# An antibody Fv on a charged helix of a nucleoside 2-deoxyribosyltransferase

The site studied here sets an awkward chemical problem: opposite charges lie close together, with greasy surface between them. One helix of the target carries R13, H17 and R21, then D25 towards its end. E122 and D124 form an acidic patch beside L22, L125 and V127, and a strand leads through V30 and L31 to T32, P33 and P34, with R37 and R64 nearby. A binder must meet each charge with a suitable partner without leaving the apolar surface uncovered.

The target was a nucleoside 2-deoxyribosyltransferase from Actinomycetes, and the binder was an antibody Fv with a heavy chain (HC) and a light chain (LC). Structures and outcomes alike were computed, not measured: each complex was modelled, and its effect on binding was predicted from the modelled interface. Residues are numbered sequentially along each chain, not by an antibody scheme.

Target sequence: MVTLTICGSARHRAAIHQTGRLLGDAGFVVLTPPLHRIDELTAGQPAEAKELAWKGATFAHLNRIVKADVVFIVNPDGYLGSSTTLELGYAVALGKLVGAMMPDANELARGVLFDLVLHCKEVDLAVAELTNRLSPMAGKWPRT

Starting Fv: VH: QVQLQESGAEVMKPGASVKISCKATGYTSGSIYIEWVKQRPGHGLEWIGEIEIEEGSPYYNEKFKGKATFTADTSSNTAYMQLSSLTSEDSAVYYCARWQQGTKYWGQGTTLTVSS VL: DIELTQSPATLSVTPGDSVSLSCRASQSIRNNLHWYQQKSHESPRLLIKYATTLLSGIPSRFSGSGSGTDFTLSINSVETEDFGMYFCQQSKSIPLTFGGGTKLEIK

A model of the two together, with the target as the first chain:
């Protein structure tokens, strides 16, 4: 069974949510990023508490990337953001297969790191294409 | 196999609040999304919204914002829906539902009766 | 919101008849359409996902067709256990929406 970890900018939280639903519906094990705004959840807390919350959320999602067979970037407009860029670099360092909805809009240095670019701006089309490509290739990304 | 167990039927007075639970049991892996659906005689099925259990990230149908509030308890794999300021329009059967590995599972339904 | 219109509202048939139920979307939903059966006093049961994919354990007399805006659920040779309500649901856009239903009843 293929495990996918989704990454993407919070600006795309609706697309990330729908991608997670649709990939789960398709039979993948899907790990989704935190979609809550940590700043809102820690409003009124001391700086130390906010930093611990950010550290916890950040490492939790890095651990989801460790568990992944595939890391999938939800970037329907080609945008990644700084957190997603960090996660991309981590995935590449771990040798994960990296897929993206679209090419990177802003930097070739990020875009060349995508192993698979679907060229699909709509989530349902991207999920359908990803499902087609990954089913025959499930044995190529063993989970260890 | 996944099963969804809802809390029992409720009889409530207008203006009260009620909290309906939906417990997911059996095999669970990855992110868990629990949908909530309202069914009134003559009004068909209405999607209220959904919540992802671990992060507690709810999405509401705009029609139900302010009426329904979703929460979750990750340790028990239980989703909750609170309905506030009850009126007779809230009398219905409420279902929870979930996709898992290409299959759709439904709870048994919770009947809510709001009577003066 | 994407509106789903089901027709007819009621079908009265004799076991052995073949029927078609219509679901029409207010805008293209491609194949993001699902069909449910609901018998009296029971939860809905998924029959067909993504317009055409029959769920495991559902009799082969059920089939789905269509894409875009026009969708059909077909039942070849209706059996007595098939009577009840049938709903379509779209999953293309939030909020998810259901059709008003078609009642399949015995003549």
């Amino acid at each position: 069974m293929v495990t996918l970890t989704i990454c993407g900018s919070a600006r795309h939280r609706a697309a990330i949510h729908q991608t997670g639903r649709l990939l789960g519906d398709a039979g993948f094990v899907v790990l989704t990023p935190p979609l809550h705004r940590i700043d809102e959840l820690t409003a009124g807390q001391p700086a130390e508490a906010k930093e611990l919350a950010w550290k916890g959320a950040t490492f939790a999602h890095l651990n989801r990337i460790v568990k992944a067979d595939v890391v999938f970037i939800v970037n329907p407009d080609g945008y990644l953001g700084s957190s997603t860029t960090l996660e991309l670099g981590y995935a590449v360092a771990l040798g994960k297969l990296v897929g993206a909805m679209m090419p990177d809009a802003n930097e070739l240095a990020r875009g060349v790191l995508f192993d698979l670019v679907l060229h699909c701006k709509e989530v349902d089309l991207a999920v359908a294409e990803l499902t087609n490509r990954l089913s025959p290739m499930a044995g190529k990304w063993p989970r260890t | 196999q996944v099963q969804l167990q809802e809390s029992g039927a409720e009889v409530m007075k207008p203006g009260a609040s009620v909290k309906i639970s939906c417990k997911a049991t059996g095999y669970t892996s990855g992110s868990i999304y629990i949908e909530w659906v309202k069914q009134r005689p003559g009004h068909g099925l209405e999607w209220i919204g959904e919540i992802e259990i671990e992060e507690g990230s709810p999405y509401y149908n705009e029609k139900f914002k302010g009426k329904a509030t979703f929460t979750a308890d990750t340790s028990s794999n239980t989703a909750y829906m609170q309905l506030s300021s009850l009126t007779s329009e809230d009398s219905a059967v409420y279902y929870c539902a979930r996709w898992q590995q290409g299959t759709k599972y439904w709870g048994q339904g919770t009947t809510l009766t709001v009577s003066s | 919101d994407i509106e789903l219109t089901q027709s007819p509202a009621t079908l009265s048939v004799t076991p052995g008849d073949s029927v078609s139920l219509s679901c029409r979307a207010s805008q293209s939903i491609r194949n993001n359409l699902h069909w449910y059966q609901q018998k009296s006093h029971e939860s809905p049961r998924l029959l067909i996902k993504y317009a055409t994919t029959l769920l495991s354990g559902i009799p082969s007399r059920f089939s789905g067709s269509g894409s875009g805006t026009d969708f059909t659920l077909s039942i070849n040779s209706v059996e007595t256990e098939d009577f009840g309500m049938y709903f379509c649901q779209q999953s293309k856009s939030i909020p998810l929406t259901f059709g008003g239903g078609t009642k399949l009843e015995i003549k």

In the starting model, HC E50 paired with target R21, HC Y33 and Y59 lay against the helix, and LC R30 and K92 faced the acidic patch. Each design below was built on the working design, meaning the best one so far.

## The CDR3 loops above the helix

The first design made the swap LC L96I, in CDR-L3. It ranked lower than the starting Fv, which remained the working design. L96 had packed on target R21; with isoleucine the model gave no interface dependable enough to read. The two side chains are equally greasy, so the difference probably lies in shape, isoleucine being branched closer to the backbone.

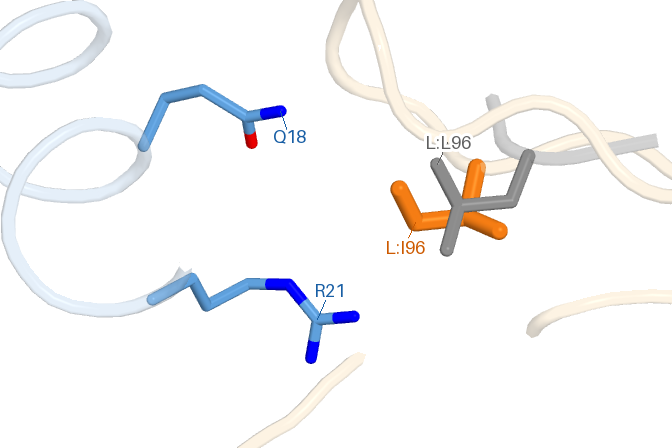
Close-up of LC L96I near target Q18 and R21, with the old side chain in gray, the new one in orange and the target's residues in blue. Only one of the repeated predictions is pictured each time, with dashes for its possible hydrogen bonds; the text counts only contacts that most of the models share.

On the heavy chain, the next swap was HC Q101D, in CDR-H3. The modelled interface deteriorated, and the swap was dropped. Q101 had rested against target M1, whereas the aspartate model could not be trusted in detail. A shorter, charged side chain is plausibly a poorer neighbour for the apolar part of M1.

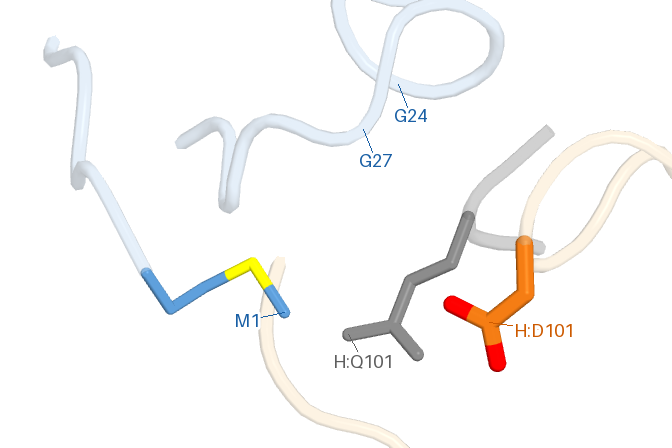
Close-up of HC Q101D near target M1, G24 and G27.

LC I94Y returned to CDR-L3. This swap was predicted to boost binding, and it was carried forward. I94 had made no steady contact with the target. Y94 packed on A14, H17 and Q18, and its side chain hydrogen-bonded to the backbone of Q18. HC Q101 lost its packing on M1, yet the design still ranked higher. A likely reason is that tyrosine combines a broad ring with a polar hydroxyl, which suits a surface of mixed character.

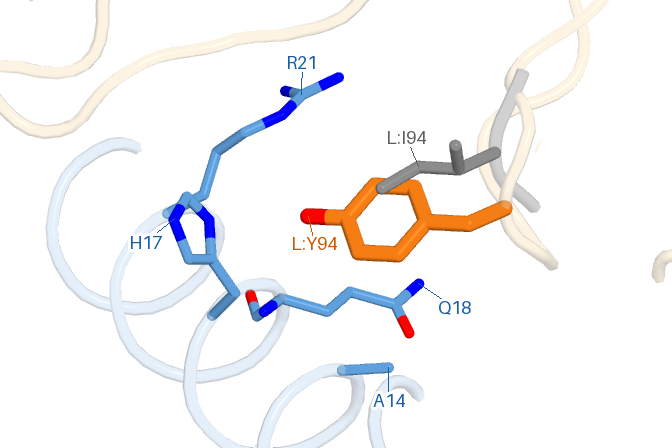
Close-up of LC I94Y near target A14, H17, Q18 and R21.

## From the acidic patch to the helix face

The next design carried LC N32K, in CDR-L1 beside D124. Predicted affinity was lower, so N32 stayed. The asparagine had both hydrogen-bonded to D124 and packed on it; the lysine kept only the packing. Opposite charge might have been expected to help, but the model showed no salt bridge, and the lost hydrogen bond may explain the drop.

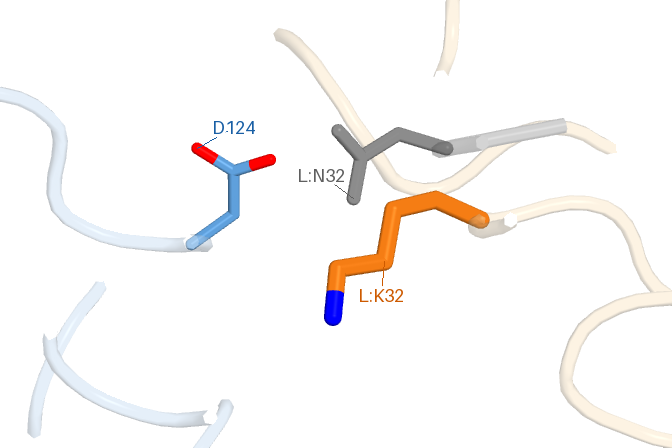
Close-up of LC N32K near target D124.

Three swaps then came together: HC E35D, HC S57T and LC Y94Q. The design ranked level with the working design, which was kept. D35 made no steady contact, where E35 had only brushed R21. T57 packed on R13, and Q94 gave up nearly everything Y94 had held, keeping a slight touch on H17. Around them, HC E54 gained a salt bridge with R64, while HC E55 exchanged its bridge to R64 for one to R13. Gains and losses may have cancelled, but the combination cannot show what each swap did.

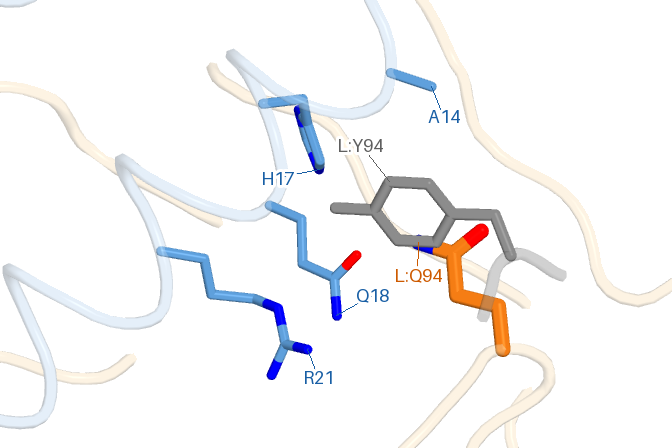
Close-up of LC Y94Q near target A14, H17, Q18 and R21.

HC Y33T altered CDR-H1, where Y33 packed on H17, G20 and R21. The predicted loss was large, and the swap was rejected. No trustworthy interface remained to compare. Threonine is much smaller and has no ring, so it probably leaves this stretch of helix poorly covered.

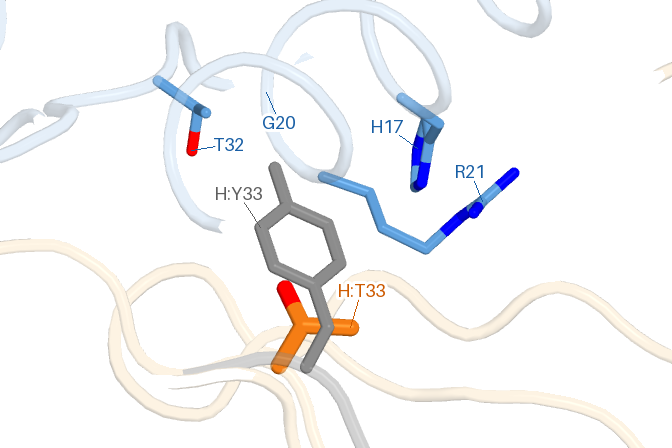
Close-up of HC Y33T near target H17, G20, R21 and T32.

The same position was then given a negative charge, HC Y33E. This design also ranked far lower and was set aside. Again the modelled contacts were too uncertain to read. Glutamate could in principle attract R21, but it too lacks the aromatic ring, which seems to be what matters here.

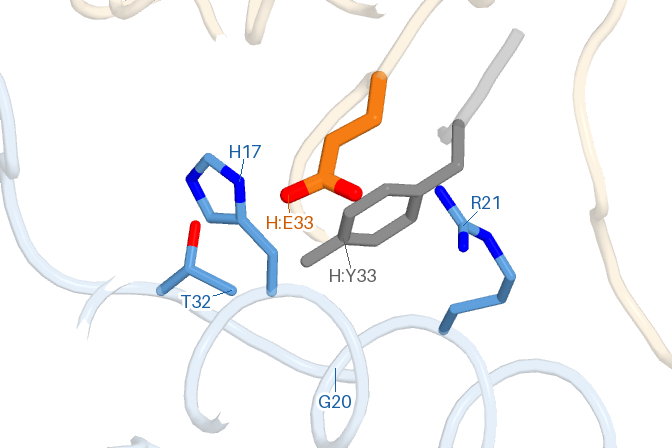
Close-up of HC Y33E near target H17, G20, R21 and T32.

Another triple design joined HC G30A, HC S57P and HC Y59S. Its modelled interface deteriorated badly, leaving the working design unchanged. G30 had only grazed V29, V30 and L31, and S57 had been similarly light on H17, P33, L35 and R37. Y59 had packed on A14 and H17. Losing that ring is one plausible cause, but the three swaps were not separated, and the new contacts could not be relied on.

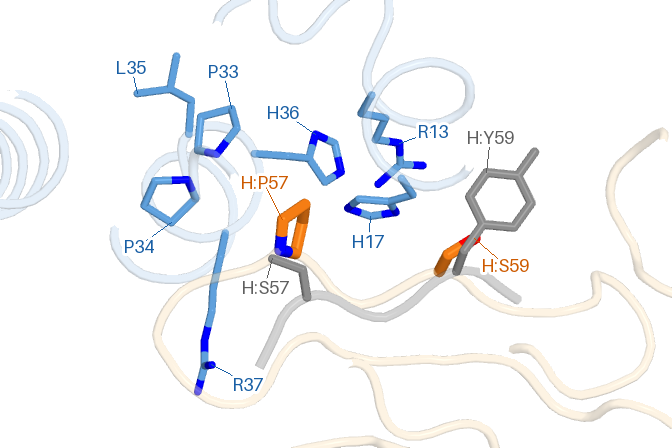
Close-up of HC S57P and HC Y59S near target R13, H17, P33, P34, L35, H36 and R37.

## Light-chain contacts with E122 and D124

LC S93R placed a positive side chain in CDR-L3. Predicted affinity was essentially unchanged, and S93 was retained. The serine had merely touched Q18, while the arginine formed a salt bridge with E122. LC K92 already paired with E122 in the working design, so a second positive partner may have added little.

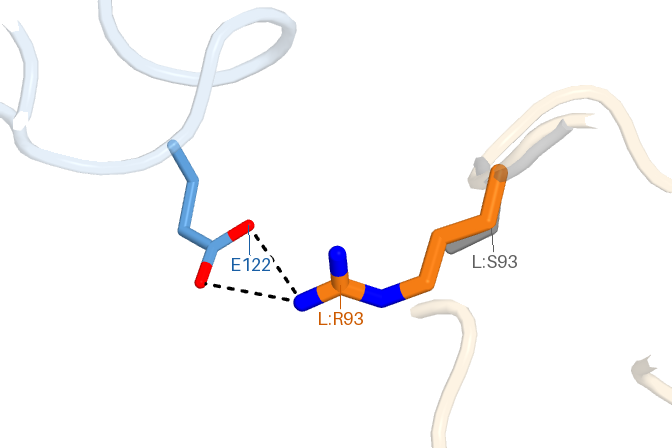
Close-up of LC S93R near target E122.

LC N32Y revisited the position beside D124. The predicted gain was large, and Y32 entered the working design. The asparagine's hydrogen bond to D124 gave way to one from the tyrosine side chain to that residue's backbone, and the ring packed on L22 as well as D124. The K92 salt bridge with E122 disappeared, while HC E35 and E50 now packed on R21. Tyrosine probably suits this spot because it can cover greasy L22 and still satisfy a polar neighbour.

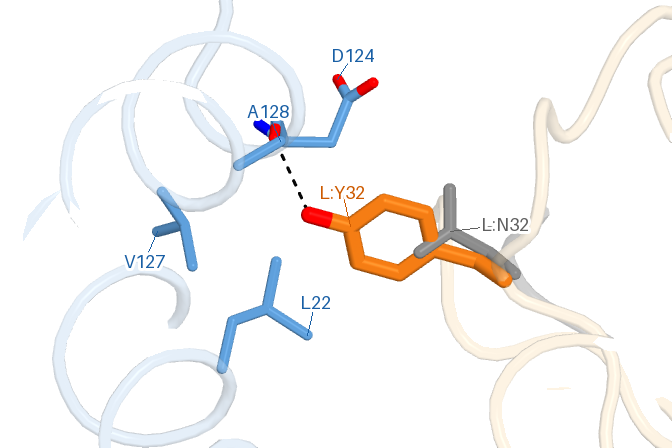
Close-up of LC N32Y near target L22, D124, V127 and A128, with the old binder laid onto the new pose.

A conservative swap followed next door, LC R30K. It was predicted to diminish binding strongly, and R30 was kept. Both side chains formed a salt bridge with D124, but only the arginine also packed on L125. Charge alone therefore seems insufficient, and arginine's larger end group may matter. HC S57 also lost a hydrogen bond to H17, so the cause is not certain.

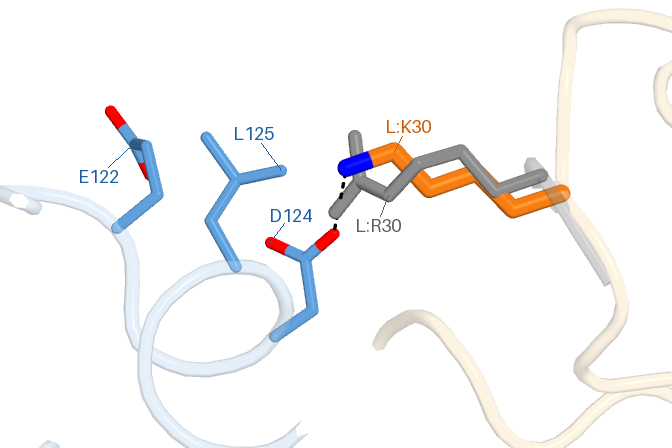
Close-up of LC R30K near target E122, D124 and L125.

## The basic helix and the proline strand

HC E50G removed a whole side chain from CDR-H2. The design ranked far lower and was discarded. E50 had hydrogen-bonded to H17 and both packed on and bridged to R21; glycine can do none of this, and no reliable interface was modelled. Losing a negative partner for R21 is the likeliest explanation.

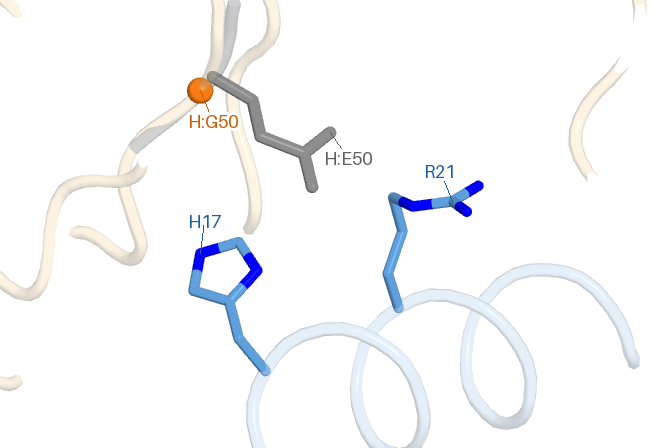
Close-up of HC E50G near target H17 and R21.

HC Y33T reappeared, now alongside HC E52R and LC L96V. Predicted affinity fell sharply, and none of the three was kept. Y33 had packed on H17, G20 and R21 and hydrogen-bonded to the backbone of H17; E52 and L96 had made only slight contacts. Y33T alone had been just as damaging in an earlier background, so it may account for much of the fall, though this design cannot prove it. The new contacts were too uncertain to help.

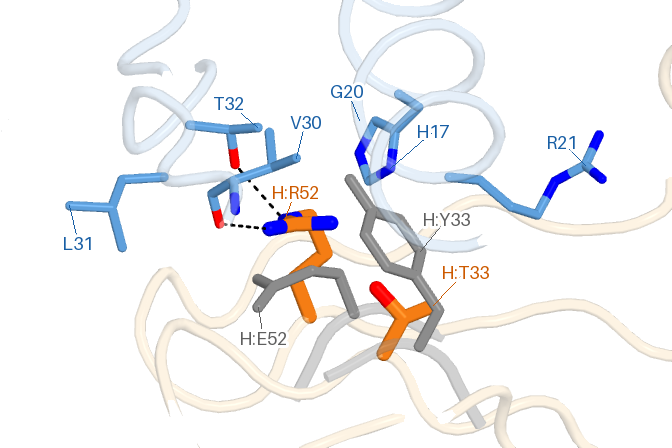
Close-up of HC E52R and HC Y33T near target H17, G20, R21, V30, L31 and T32.

The next design combined HC E55K, HC S57E and LC S91T. The modelled interface improved, and all three swaps were carried forward. E55 had packed on P33 and P34 and bridged to R64. K55 kept the proline packing and hydrogen-bonded to T32, but sat near R64 with like charge. E57 replaced a serine hydrogen bond to H17 with a salt bridge to R13, a natural match of charges. T91, like S91, scarcely touched L22. The share of each swap is unknown.

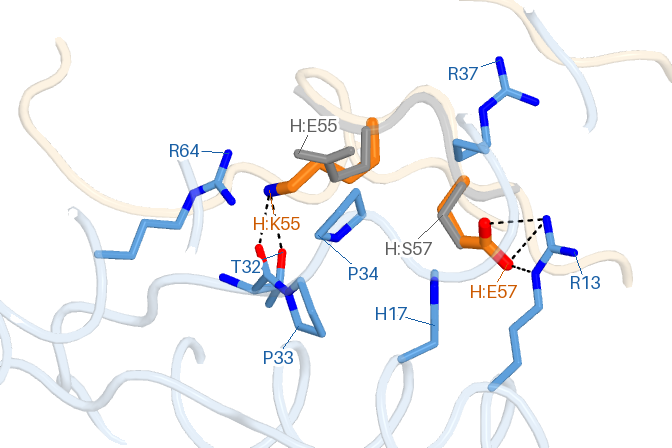
Close-up of HC E55K and HC S57E near target R13, H17, T32, P33, P34, R37 and R64.

HC E35G, HC P58R and LC Y32L were then tried together. The result was a large predicted loss, and the working design stood. G35 lost the packing and salt bridge that E35 had made with R21. L32 still packed on D124, but gave up L22 and the hydrogen bonds to the backbone of D124 and A128. R58 only brushed H36. Losing polar partners at two positions may explain the fall, without saying which mattered more.

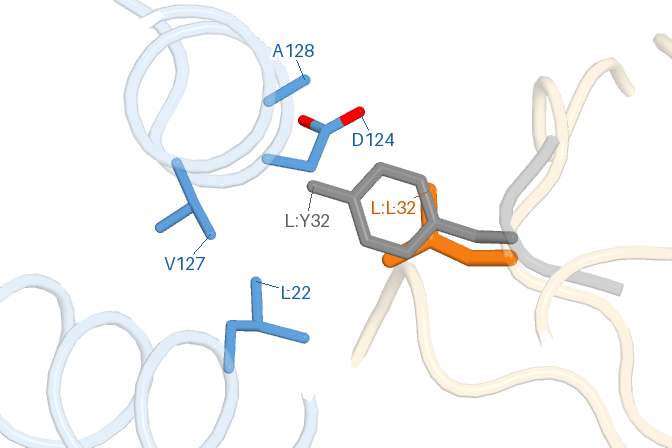
Close-up of LC Y32L near target L22, D124, V127 and A128.

HC P58A tested that CDR-H2 position by itself. It ranked about equal to the working design and was not adopted. P58 had barely reached H17, and A58 made no steady contact, so there was little to lose.

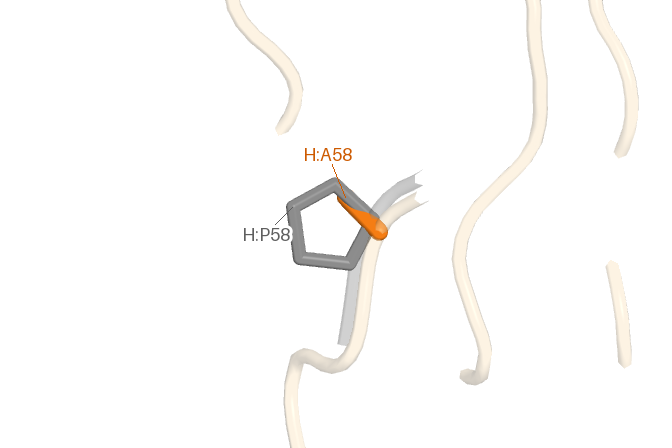
Close-up of HC P58A, with no target residue close enough to be drawn.

## What this target wants from a binder

The overall best design carried LC I94Y, LC N32Y, HC E55K, HC S57E and LC S91T, and ranked far above the starting Fv.

Best design: VH: QVQLQESGAEVMKPGASVKISCKATGYTSGSIYIEWVKQRPGHGLEWIGEIEIEKGEPYYNEKFKGKATFTADTSSNTAYMQLSSLTSEDSAVYYCARWQQGTKYWGQGTTLTVSS VL: DIELTQSPATLSVTPGDSVSLSCRASQSIRNYLHWYQQKSHESPRLLIKYATTLLSGIPSRFSGSGSGTDFTLSINSVETEDFGMYFCQQTKSYPLTFGGGTKLEIK

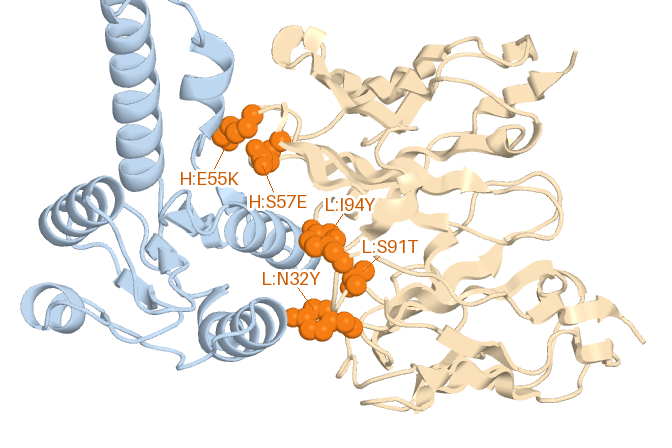
The whole final complex, with the target in pale blue, the binder in pale orange and the side chains that differ from the start as orange spheres.

The predictions favor negative side chains facing the basic helix. HC E50 is the clearest case, answering R21 and H17. HC E35 also meets R21, and HC E57 meets R13, though both were tested only in combinations. Beside them, HC Y33 should stay aromatic: neither a small polar residue nor an acid replaced it.

At the acidic patch, LC R30 is favored over lysine even though both carry the charge. LC 32 calls for tyrosine, which serves L22 and the backbone near D124 together; asparagine ranked lower, and lysine lower still. Tyrosine at LC 94 improved on isoleucine, but its advantage over glutamine is unproven. LC L96 appears sensitive even to a change of shape.

Near the prolines, HC K55 can pack and hydrogen-bond, although its closeness to R64 is a possible cost and its own contribution was never isolated. LC 93 and HC 58 look tolerant, and swaps there promise little. What the predictions advise against is trimming the central tyrosine or glutamate on the heavy chain, or relying on charge alone where the surface also asks for packing.